Designing a minibinder against a plant C2 domain-containing protein

The target is a C2 domain-containing protein from Mesangiospermae.

Target sequence: MSGLLEIMLVDAHGLPESDVVGKMDPYVLIQYKTHKLKSYVAKGQGSNPVWNDKFTLWVDYPEPNGHYDVRFRIFDRDTLSADDLIGETTICVKDIVELGVEKGKAMVEPRKYSVFESKNGELTADRAGDLHVGLTFTTKQ

Starting binder: QDVRLTPIVEAPDGDPVQEKEVKAEIDGVVARAILTASGLDPKEEYVLTLAAKYGKNLTIFARVLPKNKKSVKVEVIYDVKTKELKVKLLQ

Co-folded model of the target and the binder:
Amino acid sequence: MSGLLEIMLVDAHGLPESDVVGKMDPYVLIQYKTHKLKSYVAKGQGSNPVWNDKFTLWVDYPEPNGHYDVRFRIFDRDTLSADDLIGETTICVKDIVELGVEKGKAMVEPRKYSVFESKNGELTADRAGDLHVGLTFTTKQ
Amino acid sequence: QDVRLTPIVEAPDGDPVQEKEVKAEIDGVVARAILTASGLDPKEEYVLTLAAKYGKNLTIFARVLPKNKKSVKVEVIYDVKTKELKVKLLQ
Repeated sequence: MSGLLEIMLVDAHGLPESDVVGKMDPYVLIQYKTHKLKSYVAKGQGSNPVWNDKFTLWVDYPEPNGHYDVRFRIFDRDTLSADDLIGETTICVKDIVELGVEKGKAMVEPRKYSVFESKNGELTADRAGDLHVGLTFTTKQ
Repeated sequence: QDVRLTPIVEAPDGDPVQEKEVKAEIDGVVARAILTASGLDPKEEYVLTLAAKYGKNLTIFARVLPKNKKSVKVEVIYDVKTKELKVKLLQ
């Protein structure tokens, strides 16, 4: 069985502040297996960006290697150097895929997920803000 | 060296609650632990987030818990080679 996972990236709140003068320009890199998807840049929106961006991923069920993790990395776009990793979270989509396979379609309404702060390019166990994400799985017929 | 698991439980509109750290001993290439998220409001759909630390490595994994339960038990499996977490809901 296979289907389409729709990801609704709504917004984030309380993201760690940048040391750079001016407001951050946050965007999200979404990764599932080898697939990478990039959101709009929330130019000048700082710690509370709004994207309202939608993404689609193909998901097999069962996935042969048990990969049901979708990684969300939040970056501050930098015009002068590499973008800085602000924070990260990873969401398990196995349950919504299983329910969608059983029912034809399943939805998790947009809800918050804790963001974990990056310091010196390394992810920490310190929470700083949240990411607001909705998930919908539709089984392919 | 052990795997240290920090569970964080949160309702959709509630403040996250960090639970007590759990030590998961490595047996071969995996570490396992059983965790219970308790004191849940059955009307709410909680997220369990696990922060797994193994040496300098940190893995974050969030899973939505079923509604209509006052507690949920999970088995956590950490693969020390791949640094991946799997979380299985138990009854």

All structures here are predicted, and each binding outcome comes from scoring their interfaces rather than from measurement.

1. The first variant swaps D to W at binder position 13 and P to S at 16. Computed binding is level with the starting design, which remains our reference. Loop residue 13 only grazes target K112 either way, while S16 loosens the proline's contact with target R127. Binder G14 also loses its backbone hydrogen bond to K112, so these loop contacts look dispensable.

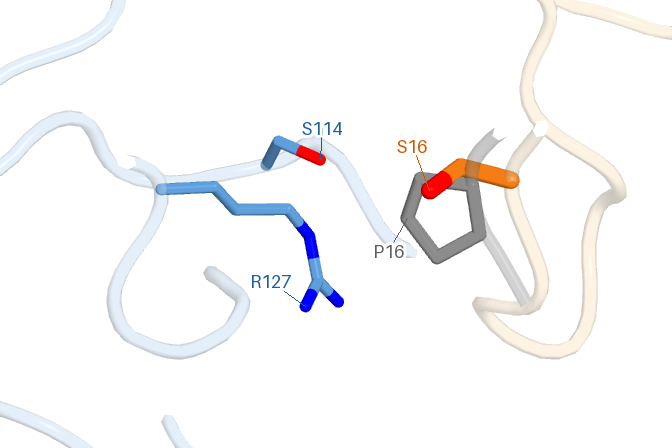
P to S at position 16 near target S114 and R127, with the old side chain gray, the new one orange and target residues blue. These views use one predicted model apiece and draw its polar contacts as dashes; the text goes by what most predictions agree on, which may be fewer bonds.

2. With D to P at position 13 and F to V at 61, predicted affinity decreases sharply. In the reference, F61 on strand 5 rests against target C92; the variant cannot be placed reliably at all. Losing the ring or stiffening the loop could each be responsible.

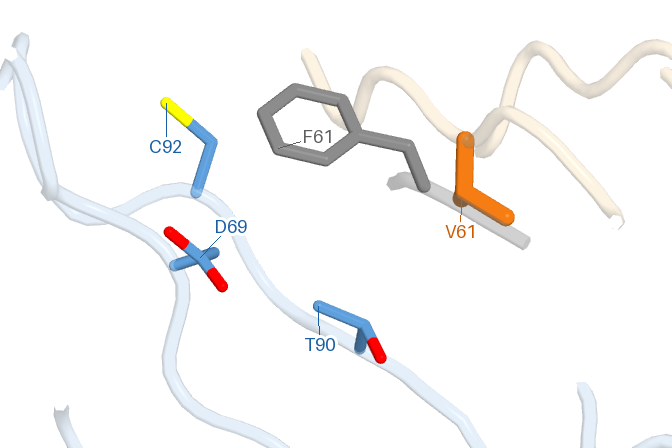
F to V at position 61, overlaid on the reference pose, with target D69, T90 and C92.

3. Swapping A to S at position 62 and V to W at 64 makes computed binding go up, and this becomes the reference. S62 keeps strand 5's backbone pairing with target T90 and C92 and adds a hydrogen bond to the T90 backbone. V64 lies against target Y113, whereas W64 reaches V108. Either swap could supply the gain.

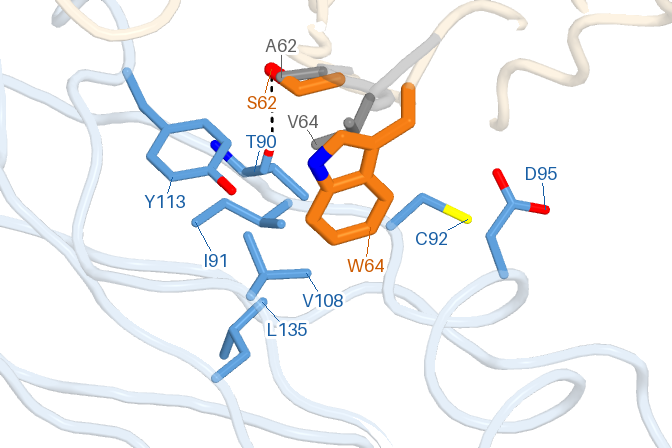
A to S at position 62 and V to W at 64, with target T90, C92, V108 and Y113.

4. P to K at position 16 is inferior by the score. The lysine forms a salt bridge with target D130 and touches S114, but puts a positive charge beside R127, the proline's packing partner. That repulsion, along with packing lost at binder A51 and I60, may outweigh the new ion pair.

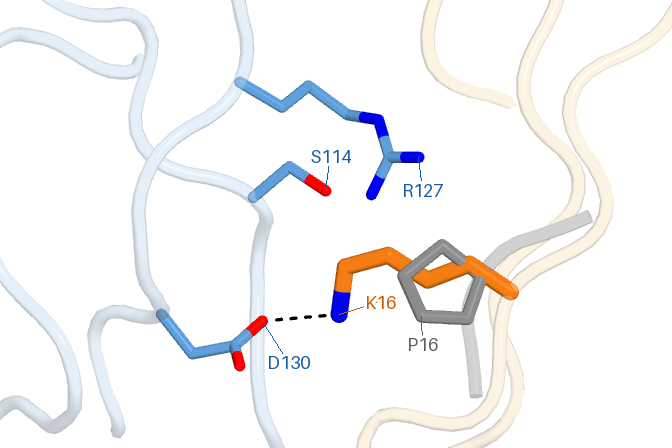
P to K at position 16, among target S114, R127 and D130.

5. Next comes L to R at position 58, and computed binding goes down steeply. The strand 5 leucine lies along the target loop of L123, T124 and A125, while the arginine variant has no dependable placement. A long, charged side chain probably suits this largely nonpolar patch poorly.

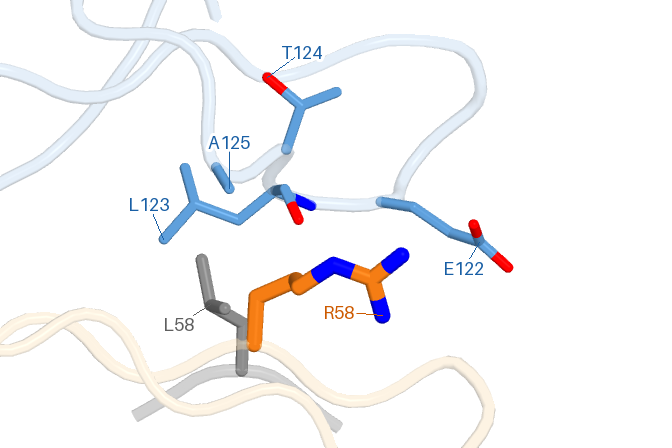
L to R at position 58, beside target E122, L123, T124 and A125.

6. On swapping E to Q at position 10, predicted affinity increases, and the glutamine is carried forward. This strand 1 residue keeps a hydrogen bond to target S114, gives up those to R111 and the S114 backbone, and settles against K112. Binder I8 and T49 now meet S114 too, so better packing may more than repay the lost bonds.

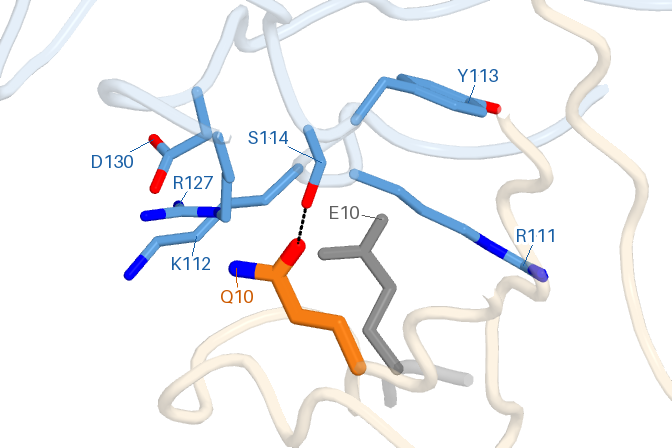
E to Q at position 10, with target R111, K112, Y113 and S114.

7. A variant with T to V at position 6 and F to Y at 61 is superior by the score and takes over as the reference. Residue 6 still only skims the target near A125, and the ring at 61 stays on target C92. Elsewhere, binder K53 gains a hydrogen bond to the target L123 backbone and binder L58 reaches target F116, though Q10 loses its bond to S114. The benefit may be indirect, and neither swap can claim it alone.

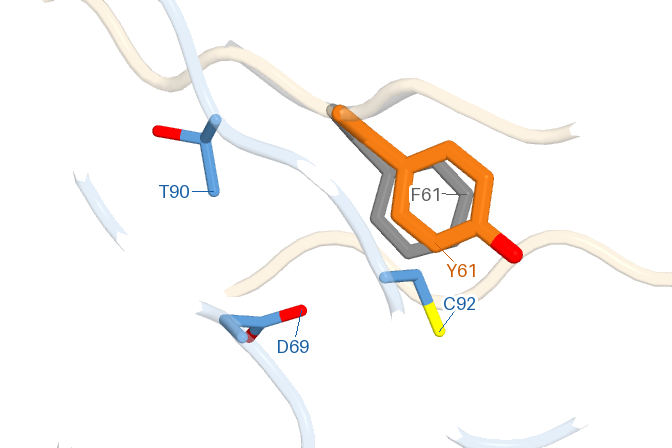
F to Y at position 61, near target D69, T90 and C92.

8. After A to S at position 51, computed binding goes down a long way. Both side chains touch target F116 from strand 4, but the K53 and L58 contacts just acquired disappear. Burying a hydroxyl against a phenyl ring is likely costly and may unsettle the neighbours.

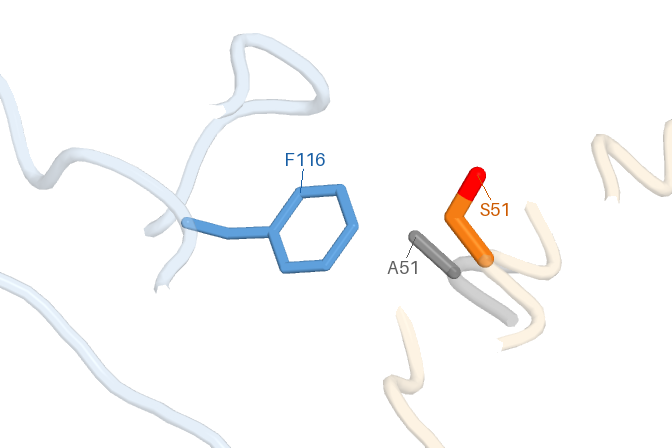
A to S at position 51, beside target F116.

9. Combining I to Y at position 8 with R to H at 63 gives a variant far inferior by the score. I8 on strand 1 spans target S114, F116 and R127, whereas tyrosine retains only F116. Histidine, shorter and mostly neutral, gives up the arginine's salt bridge to target D95. Both losses could matter.

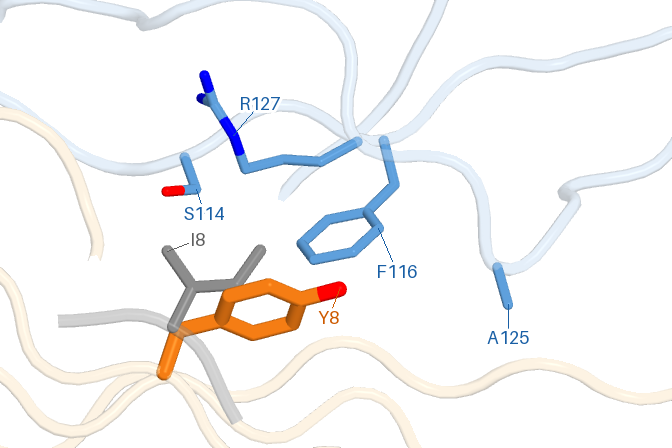
I to Y at position 8, with target S114, F116, A125 and R127.

10. Here I to Y at position 8 accompanies L to R at 58, and predicted affinity decreases greatly. Y8 again holds only target F116, and R58 keeps target L123 while letting go of F116, T124 and A125. Given variant 5, the arginine could suffice, leaving the tyrosine's share uncertain.

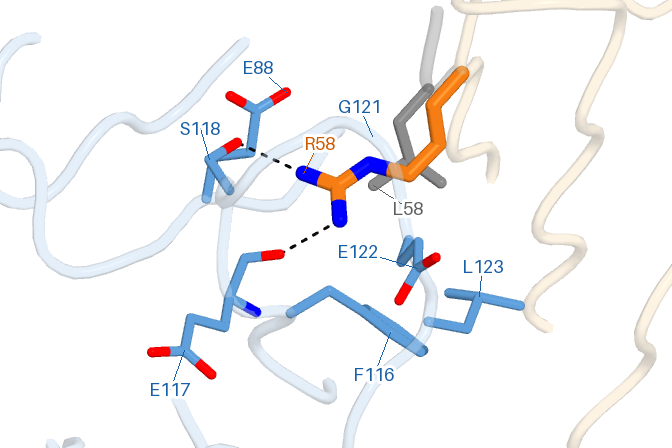
L to R at position 58, with target E88, F116, E122 and L123.

11. For S to V at position 62, computed binding goes down drastically. The serine sits where strand 5 pairs with target T90 and C92, its side chain against Y113; with valine, no convincing complex emerges. Since alanine also fits here, crowding by the branched side chain seems a likelier cause than the missing hydroxyl alone.

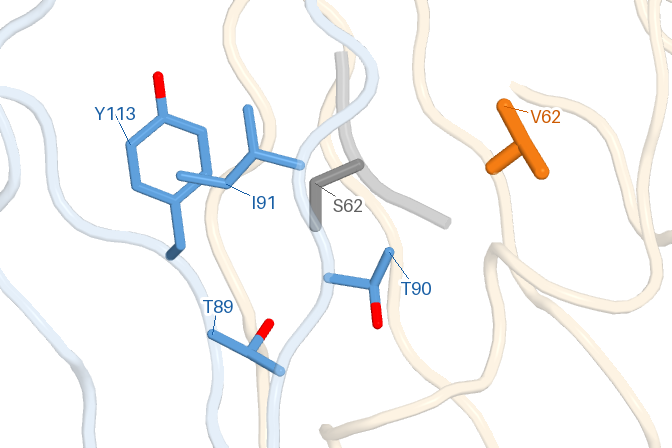
S to V at position 62, overlaid on the reference pose, with target T89, T90, I91 and Y113.

12. Together, I to L at position 60 and W to Y at 64 are markedly inferior by the score. L60 retains target E88, T89 and F116 but leaves T90. Y64 stays on target D95 and V108 but lacks the tryptophan's L135 contact and Y113 hydrogen bond. Strand 5 may sit less snugly, through either swap or both.

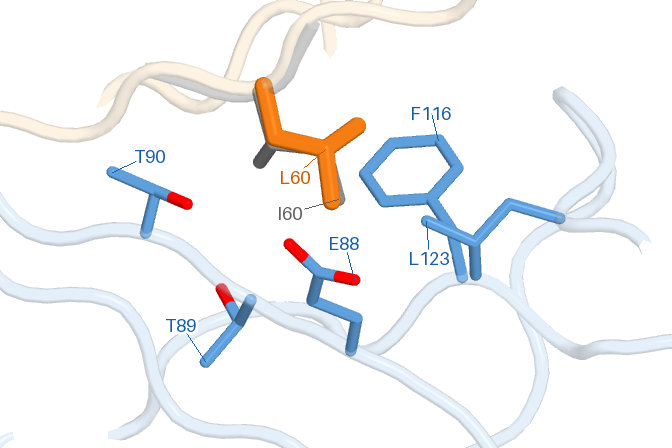
I to L at position 60, among target E88, T89, T90 and F116.

13. With W to I at position 64, predicted affinity increases greatly, giving a new reference. Of the tryptophan's target partners, D95, V108, Y113 and L135, isoleucine keeps just V108, while binder T49 gains a hydrogen bond to the target S114 backbone. A compact aliphatic group perhaps lets the sheet seat better, though the contacts hardly explain so large a gain.

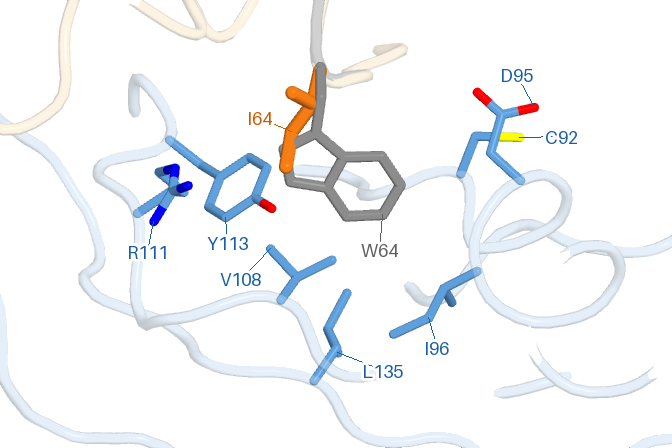
W to I at position 64, with target D95, V108, Y113 and L135.

14. Swapping D to T at position 2 leaves computed binding about the same, so the reference stands. Neither loop residue makes lasting contact with the target. The new hydrogen bond from binder T49 vanishes without evident cost, which argues against it explaining the previous gain.

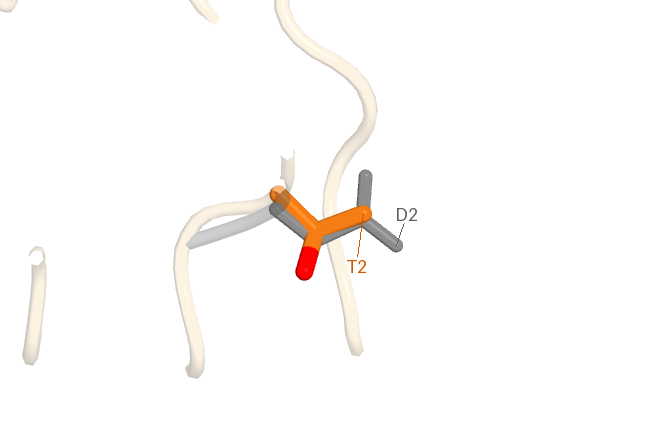
D to T at position 2, with no target residue near enough to draw.

15. When R to E at position 4 joins E to D at 45, predicted affinity decreases steeply. R4 on strand 1 brushes target A125, and glutamate loses even that. In its loop, D45 makes a backbone hydrogen bond to target R111 in place of the salt bridge. Binder I8 and T49 also come off target S114, suggesting a wider shift.

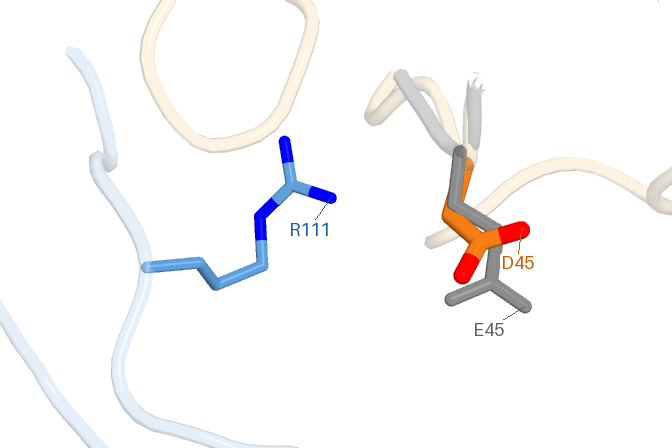
E to D at position 45, beside target R111.

16. P to V at position 16 plus Q to N at 91 ties with the reference by the score and is not kept. Valine takes over the proline's packing against target R127, without the charge that lysine brings. The binder's terminal residue has no steady partner in either form.

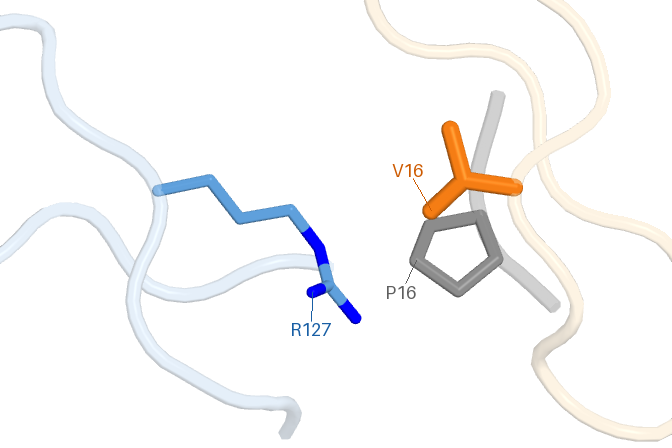
P to V at position 16, next to target R127.

17. With T to R at position 59, predicted affinity hardly moves, and threonine stays. Although it lies between binder L58 and I60, neither side chain engages the target, presumably because side chains along a strand point to alternate faces.

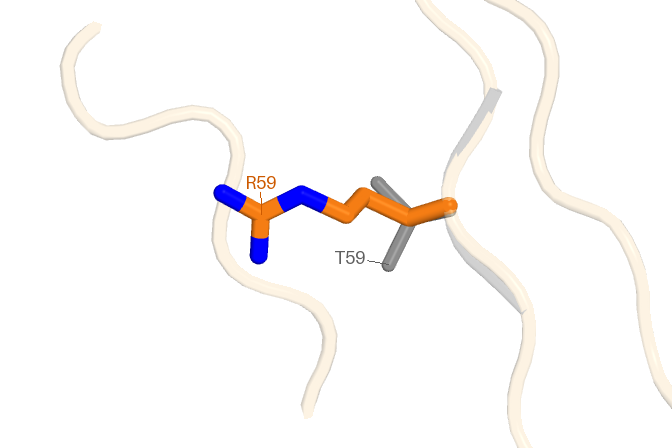
T to R at position 59, with no target residue within drawing range.

18. Taken alone, E to D at position 45 leaves computed binding essentially unchanged, and the reference holds. The shorter acid still forms the salt bridge to target R111. The drop in variant 15 therefore probably reflects the charge reversal at binder position 4, alone or in combination, though that residue's faint contact does not show why.

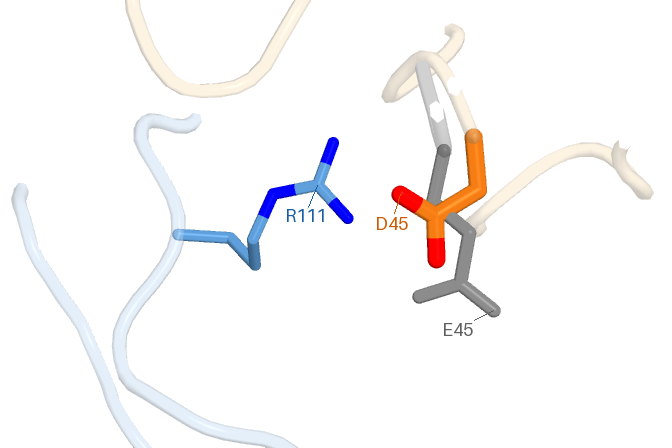
E to D at position 45, shown with target R111.

19. A to Y at position 51 proves far inferior by the score. Alanine sits on target F116, whereas tyrosine lies against A125 instead, and binder I8 loses target S114 and R127. The ring is probably too large for the space. Read with the serine variant, this suggests the site needs something both small and nonpolar.

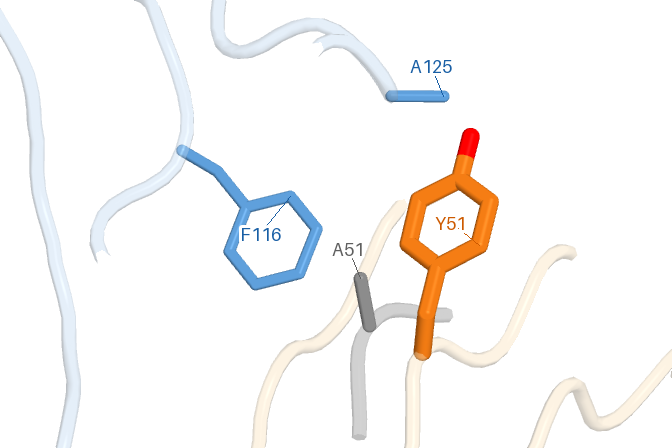
A to Y at position 51, with target F116 and A125.

The best design overall is variant 13, with predicted affinity far above that of the start and a confidently modelled interface. It carries T to V at position 6, E to Q at 10, F to Y at 61, A to S at 62 and V to I at 64.

Final binder: QDVRLVPIVQAPDGDPVQEKEVKAEIDGVVARAILTASGLDPKEEYVLTLAAKYGKNLTIYSRILPKNKKSVKVEVIYDVKTKELKVKLLQ

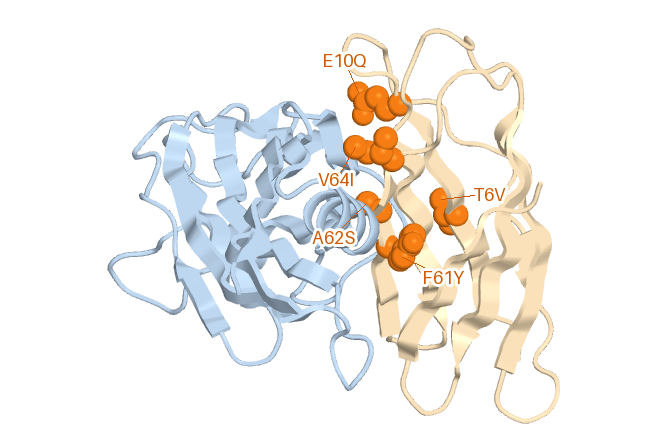
The final complex, with the target pale blue, the binder pale orange and side chains that differ from the start as orange spheres.

The predictions favor a binder whose strand 5 pairs with the target backbone at T90 and C92. Along that strand they prefer a small residue such as serine at 62 and isoleucine at 64 against target V108. An aromatic ring at 61 and isoleucine at 60 also look worth keeping, though that evidence comes from paired swaps. Target F116 is best surrounded by close, mostly nonpolar packing from binder I8, T49, A51, L58 and I60, with the clearest support for alanine at 51 and leucine at 58.

Around this core, the favored design has neutral glutamine at 10, either acid at 45 facing target R111, and binder K53 and R63 paired with target E122 and D95. Binder positions 2, 59 and 91 tolerate the swaps tried. The predictions argue against a hydroxyl or bulky ring at 51, arginine at 58, valine at 62 and a positive charge at 16 beside target R127, and less directly against tyrosine at 8 or an acid at 4.